Client: The target is a GIY-YIG domain-containing protein from Verrucomicrobiota. Its largely helical site mixes greasy side chains with lysines, so a binder has to cover nonpolar surface while accommodating positive charges. How does a nanobody manage that?

The target sequence is: MASVYILQGTTGRYYIGCTEDIEKRVTRHNSGMVHSTKRIGLPVSLIAYCNVEDMAKARTLEAKLKSWKNSKKALQCIRSFNP

The starting nanobody is: QVQLQESGGGLVQPGGSLRLSCAASGSNFRIAVNGWYRQAPGKQRELVAAIFSDGLTLYADSVKGRFTISRDNAKNTVYLQMNSLKPEDTAVYYCTAFLEESLEKYWGQGTQVTVSS

Computed backbone of the complex, before any changes:
Amino acid sequence: MASVYILQGTTGRYYIGCTEDIEKRVTRHNSGMVHSTKRIGLPVSLIAYCNVEDMAKARTLEAKLKSWKNSKKALQCIRSFNP
Amino acid sequence: QVQLQESGGGLVQPGGSLRLSCAASGSNFRIAVNGWYRQAPGKQRELVAAIFSDGLTLYADSVKGRFTISRDNAKNTVYLQMNSLKPEDTAVYYCTAFLEESLEKYWGQGTQVTVSS
């Protein structure tokens, strides 16, 4: 089980990532140890996620969402998988 | 505007198979993600399967290994092959399309699948 997720920082900017453990990953982002999310302003909020079968699929979906270069589209897509 | 039309639902015995189809029509559209959702009486609508334009597929745990989503890009049609059907698969099945060029998600009218002896 893996997840693709979207965080929002205090700057209003988004971050897209994937992980095998979303709770641990959000905690790590908020610890200040992750450069990319530190840049978007801490604390970050988990605002959407979806579960996928494995990390290989999670990485593929993350890359697809990032390829859109459109955070609103990515957010709406991820939210559509969770009612 | 995109319109989606499901077909292939019906009554089937446990252990049986059905193949659902969802044809998309309209002009000047490209679909980024097709999905199949289902809603049983008294329950919330749930994702069953999704397929992206690059071939990535996602499945709910409850259908993994039994259902297969596929897409014919030339026909703008998505399919759901449902094998080893169980009474708990009984629901209205809806197809969806999320477009490359917009934030809108389109829904079909739904097709009933009933698994009963």

Consultant: All structures and binding effects here are computed, not measured. Numbering runs sequentially along each chain, without an antibody scheme. Initially, the nanobody's CDR2 lies against target Leu61, Lys64 and Phe81, while CDR3 reaches target Lys73 and Gln76.

Client: Does the first step, phenylalanine 52 to tyrosine in CDR2, improve binding?

Consultant: No, predicted binding falls sharply. Phe52 sits against target Leu61, Lys64, Cys77 and Phe81, whereas tyrosine yields no reliable pose. This mostly nonpolar pocket may have no place for a hydroxyl.

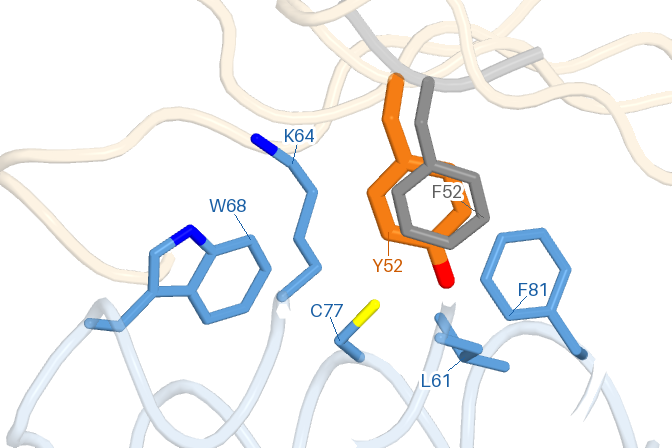
Phenylalanine 52 to tyrosine by target Leu61, Lys64 and Phe81, with the old side chain gray, the new orange and target residues blue. In every panel, a dashed line is a polar contact in that particular model; the description keeps to bonds found in a majority of the models.

Client: Tell me whether aspartate 54 to leucine, in CDR2, affects binding.

Consultant: It seems to: predicted binding is much weaker. Asp54 only grazes target Lys64, and the leucine variant has no dependable pose. So faint a contact doesn't explain the loss.

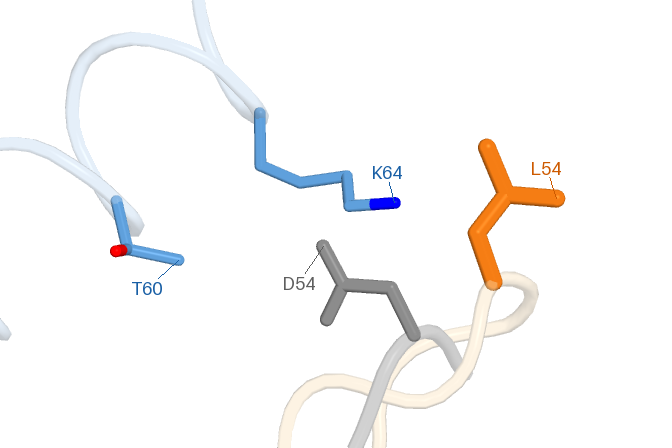
Aspartate 54 to leucine near target Thr60 and Lys64.

Client: Would leucine 103 to serine, in CDR3, bind better or worse?

Consultant: Neither; the prediction is about the same. Leu103 touches target Lys72 and Lys73 and makes a backbone hydrogen bond to Gln76. Serine keeps only Lys73, and binder Glu100 loses its salt bridge there. Binder Tyr37 gains packing against target Ser80, perhaps compensating. Leucine stays.

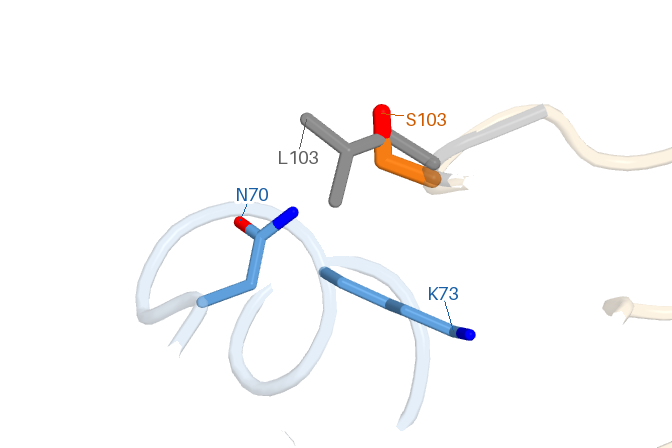
Leucine 103 to serine near target Asn70 and Lys73, with the old binder overlaid on the new pose.

Client: Does phenylalanine 52 to asparagine improve on the best design so far?

Consultant: No, modelled binding declines steeply, with no convincing pose. A small polar amide probably cannot replace the ring between target Leu61, Cys77 and Phe81.

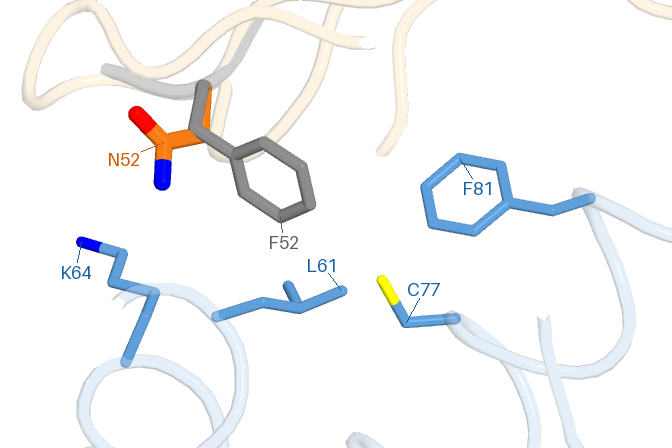
Phenylalanine 52 to asparagine, superimposed on the earlier pose by target Leu61, Cys77 and Phe81.

Client: Does leucine 58 to methionine, in CDR2, affect binding?

Consultant: It seems to: predicted binding improves. Methionine keeps leucine's contacts with target Val52 and Phe81 and adds Leu61. Its longer, flexible chain plausibly fits this greasy patch more closely. The substitution is carried forward.

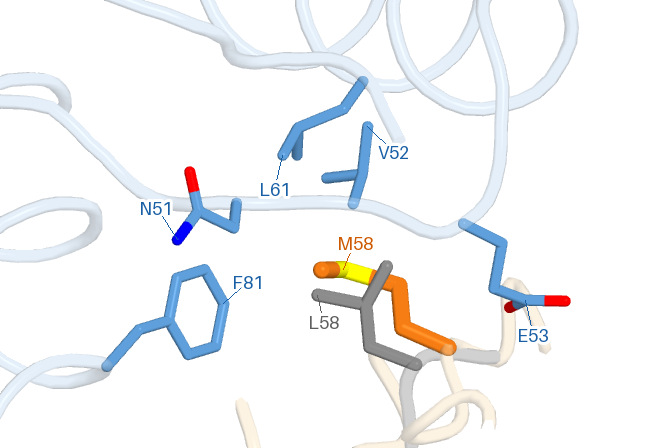
Leucine 58 to methionine among target Val52, Leu61 and Phe81.

Client: Would leucine 103 to glycine do better or worse than that design?

Consultant: Worse, by prediction. Leucine rests against target Lys72, Lys73 and Gln76, while glycine leaves the pose uncertain. Removing the side chain altogether may loosen the loop.

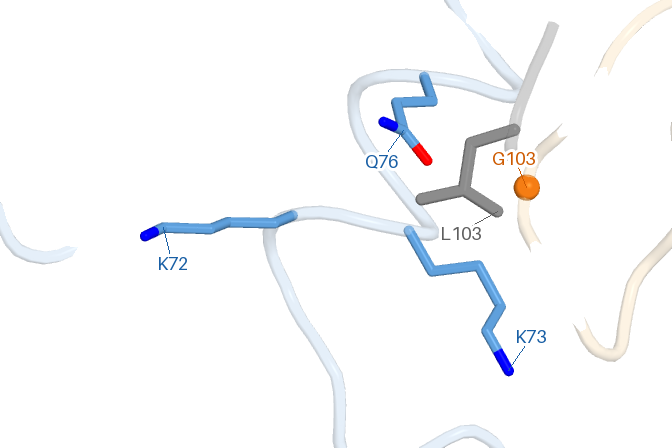
Leucine 103 to glycine beside target Lys72, Lys73 and Gln76.

Client: Does methionine 58 to serine improve binding?

Consultant: No, computed binding drops heavily, and no trustworthy pose emerges. Serine is probably too short and polar to cover target Val52, Leu61 and Phe81 as methionine does.

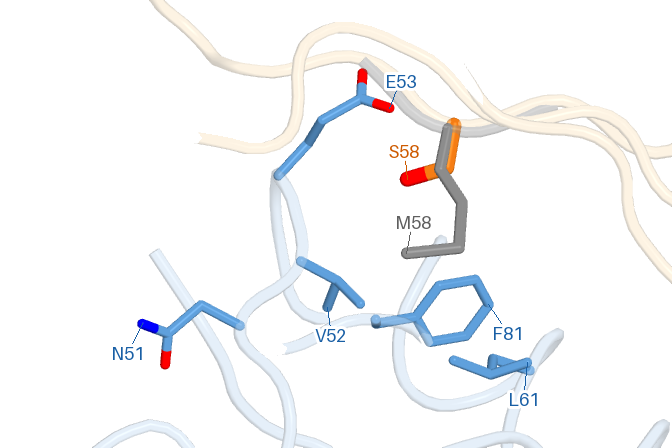
Methionine 58 to serine, superimposed on the earlier pose by target Val52, Leu61 and Phe81.

Client: Tell me whether phenylalanine 98 to tyrosine, in CDR3, matters.

Consultant: It seems to: predicted binding weakens greatly. Phe98 lies against target Gln76, Cys77 and Ser80, but the tyrosine variant has no settled pose. The ring may fit too snugly to accept an extra hydroxyl.

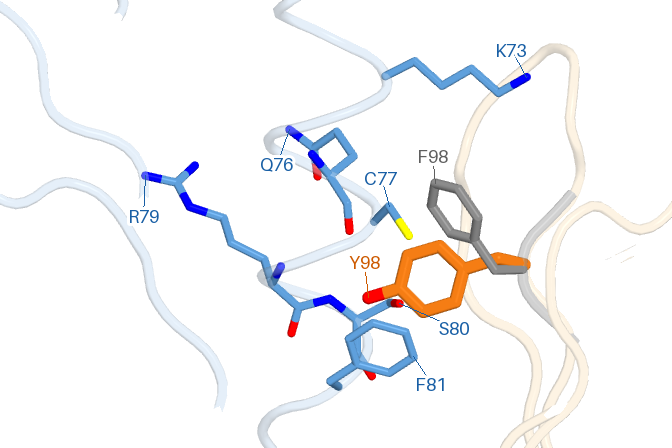
Phenylalanine 98 to tyrosine, superimposed on the earlier pose by target Gln76, Cys77 and Ser80.

Client: Would leucine 103 to histidine bind better or worse?

Consultant: Worse, in the model. Histidine retains target Lys73 but gives up Lys72 and Gln76. Serine's similar losses leave the starting design's predicted binding unchanged, so those contacts alone don't explain this.

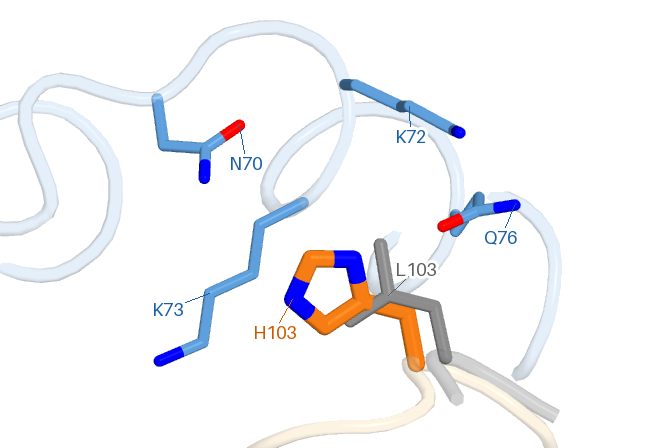
Leucine 103 to histidine near target Lys72, Lys73 and Gln76.

Client: Does leucine 103 to isoleucine improve binding?

Consultant: No, predicted binding declines. Isoleucine also holds only target Lys73. Binder Val33 and Tyr37 gain contacts, but binder Thr57 and Lys105 lose hydrogen bonds to target Lys57 and Ser80, respectively. Branching next to the backbone may shift the fit, despite the similar greasiness.

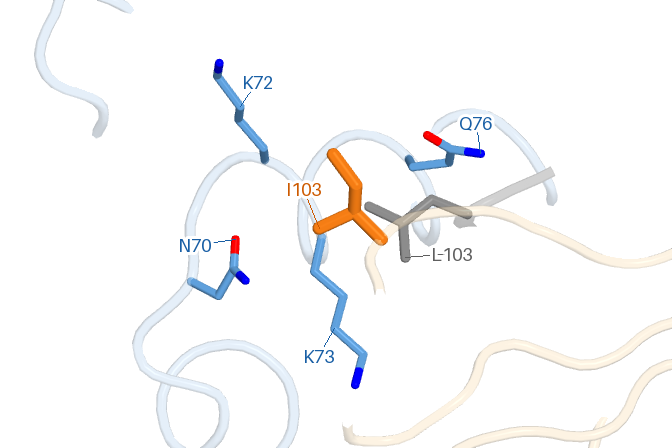
Leucine 103 to isoleucine near target Lys72, Lys73 and Gln76.

Client: Does aspartate 54 to asparagine affect binding?

Consultant: It doesn't appear to, in the prediction. In the best design so far, Asp54 forms a salt bridge with target Lys64. Asparagine loses the bridge but still touches that lysine, and binder Ser53 gains a hydrogen bond to it, possibly making up the difference. Aspartate stays.

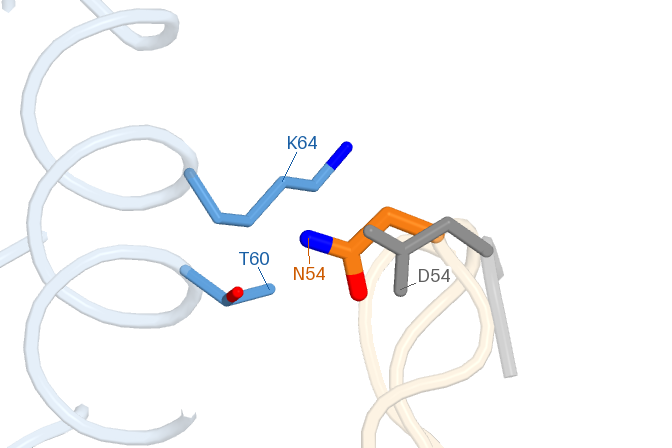
Aspartate 54 to asparagine near target Thr60 and Lys64, with the old binder overlaid on the new pose.

Client: Would aspartate 54 to lysine be better or worse?

Consultant: Worse, as computed. The salt bridge to target Lys64 goes, and the new lysine finds no lasting contact. Repulsion between like charges is a likely contributor.

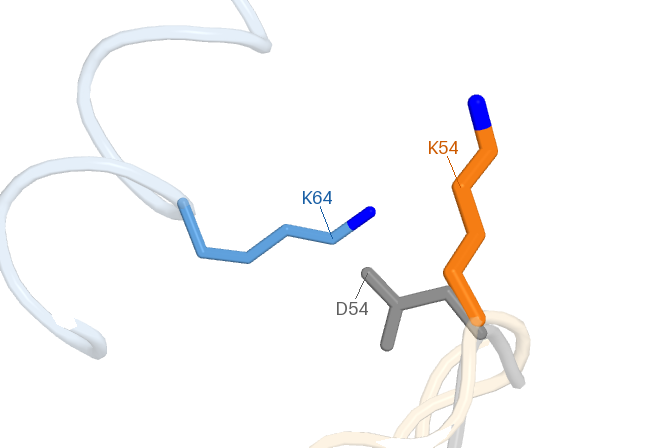
Aspartate 54 to lysine near target Lys64.

Client: Does leucine 56 to phenylalanine, in CDR2, improve on the best design so far?

Consultant: Yes, predicted binding improves greatly. Leucine here reaches only target Thr60, while phenylalanine spans Lys57, Thr60, Leu61 and Lys64. Lysines have long hydrocarbon stems beneath their charged tips, which probably give the broad ring a nonpolar surface to lie on. Phe56 joins Met58 in the design.

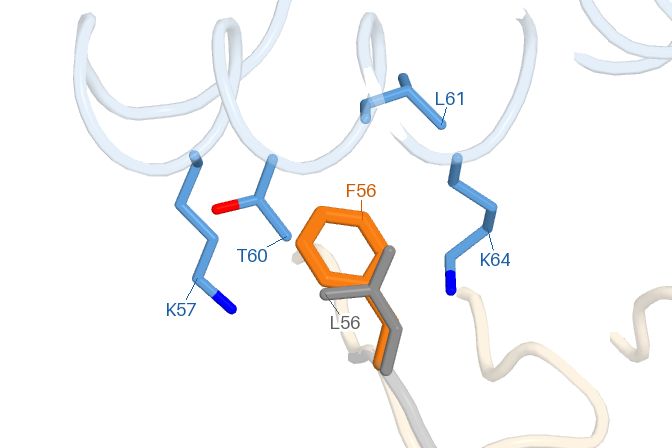
Leucine 56 to phenylalanine against target Lys57, Thr60, Leu61 and Lys64.

Client: Tell me whether phenylalanine 52 to valine affects binding.

Consultant: It seems to: modelled binding is far weaker. Phe52 now contacts target Leu61, Lys64, Trp68, Cys77 and Phe81, whereas valine merely brushes Trp68. It is nonpolar but presumably too small for the pocket.

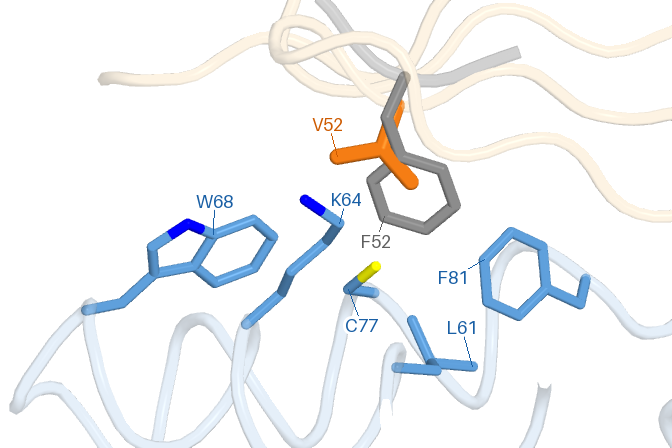
Phenylalanine 52 to valine among target Leu61, Trp68 and Phe81.

Client: Would aspartate 54 to serine bind better or worse?

Consultant: Much worse, by prediction. Serine scarcely reaches target Lys64, so the salt bridge disappears. Binder Phe56 also loses that lysine, and binder Tyr59 loses its backbone hydrogen bond to target Glu53. Since asparagine is tolerated earlier, a polar group of the right length may matter more than charge.

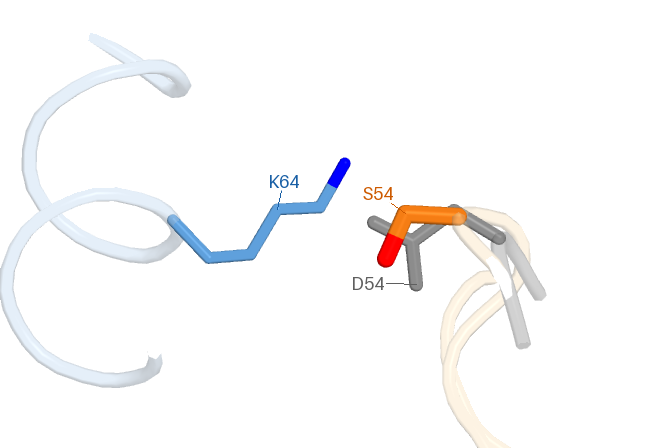
Aspartate 54 to serine near target Lys64.

Client: Does phenylalanine 98 to tryptophan improve binding?

Consultant: No, predicted binding falls a long way. Tryptophan keeps target Gln76 and Cys77 but trades Ser80 for Lys73, while binder Val33 and Tyr37 lose their hold on target Phe81. As with tyrosine, extra bulk seems to disturb the fit.

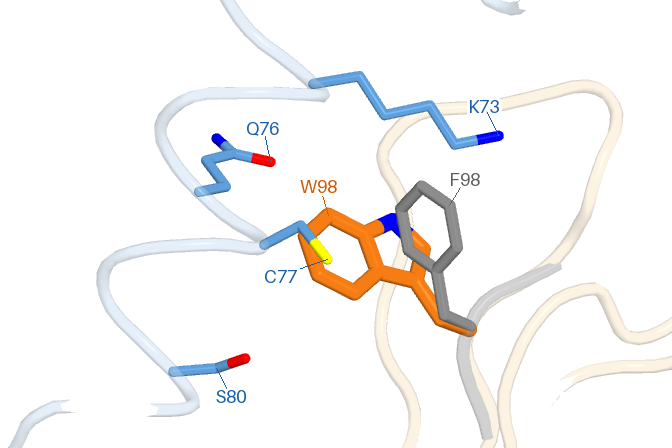
Phenylalanine 98 to tryptophan by target Lys73, Gln76, Cys77 and Ser80, with the old binder overlaid on the new pose.

Client: Does phenylalanine 52 to isoleucine affect binding?

Consultant: It seems to: computed binding weakens severely. Of the ring's contacts, only a glancing one with target Leu61 remains. Taken with tyrosine, asparagine and valine, this suggests the pocket needs a flat, wholly nonpolar ring.

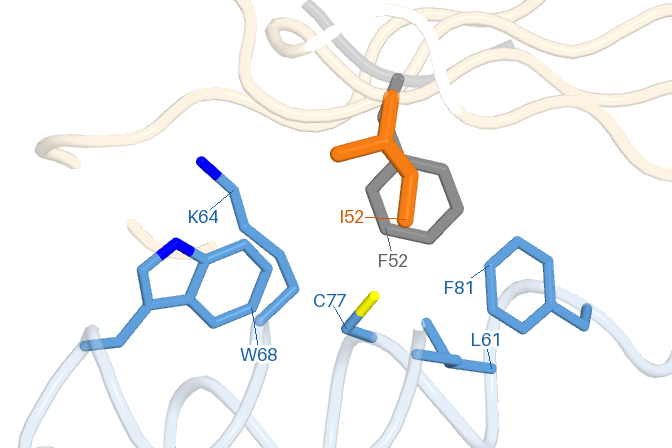
Phenylalanine 52 to isoleucine among target Leu61, Trp68 and Phe81.

Client: Would tyrosine 59 to glutamine, in CDR2, be better or worse?

Consultant: Neither; predicted binding is on a par. Both residues hydrogen-bond to target Glu53 through their backbone, which may be why the side chain matters little. Glutamine also leans against Glu53, while the binder's own Lys64 loses that contact. Tyrosine stays.

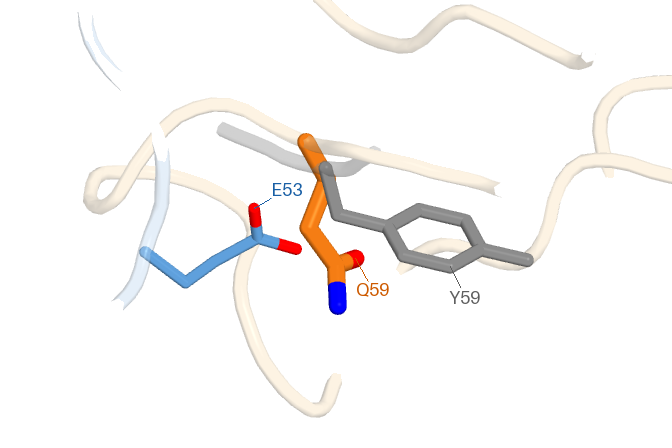
Tyrosine 59 to glutamine beside target Glu53.

Client: Does alanine 32 to valine, in CDR1, improve on the best design so far?

Consultant: Yes, predicted binding improves. Alanine makes no consistent contact, whereas valine reaches target Trp68 and Lys73, and binder Ala50 gains contact with target Phe81. The added methyl groups plausibly fill a gap beside the tryptophan. This substitution is kept.

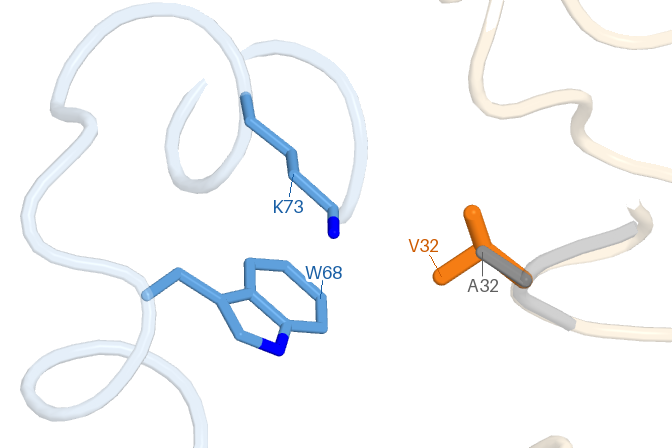
Alanine 32 to valine by target Trp68 and Lys73.

Client: Which design comes out best overall?

Consultant: The one combining leucine 58 to methionine, leucine 56 to phenylalanine and alanine 32 to valine. It is predicted to bind far better than the start, and its interface is modelled with confidence.

Its sequence is: QVQLQESGGGLVQPGGSLRLSCAASGSNFRIVVNGWYRQAPGKQRELVAAIFSDGFTMYADSVKGRFTISRDNAKNTVYLQMNSLKPEDTAVYYCTAFLEESLEKYWGQGTQVTVSS

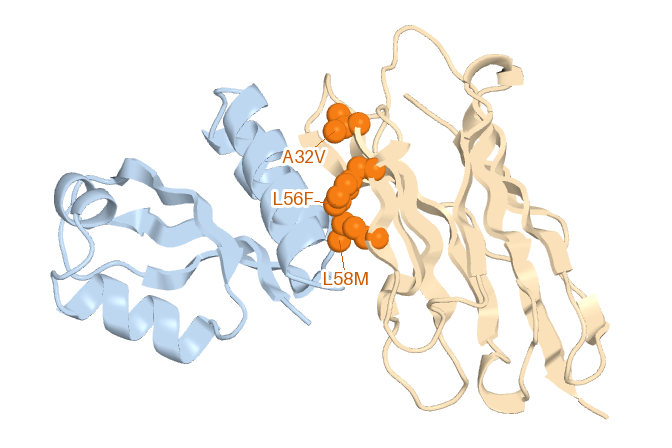
The whole final complex, with the target pale blue, the binder pale orange and side chains that differ from the start as orange spheres.

Client: So what does this target want from a binder?

Consultant: The predictions favor close nonpolar coverage of target Leu61, Trp68, Cys77 and Phe81, extending onto the neighboring lysine stems. On the binder, that means phenylalanine at 52 and 98, another phenylalanine along the helix at 56, flexible methionine at 58 and compact valine at 32. Around this core, they favor aspartate or possibly asparagine at 54, facing target Lys64, and leucine at 103, though serine is tolerated in the starting design. Position 59 appears to work through its backbone.

They disfavor a hydroxyl on the ring at 52 or 98, tryptophan at 98, smaller side chains at 52 and serine at 58. They also argue against leucine, lysine or serine at 54, and glycine, histidine or isoleucine at 103.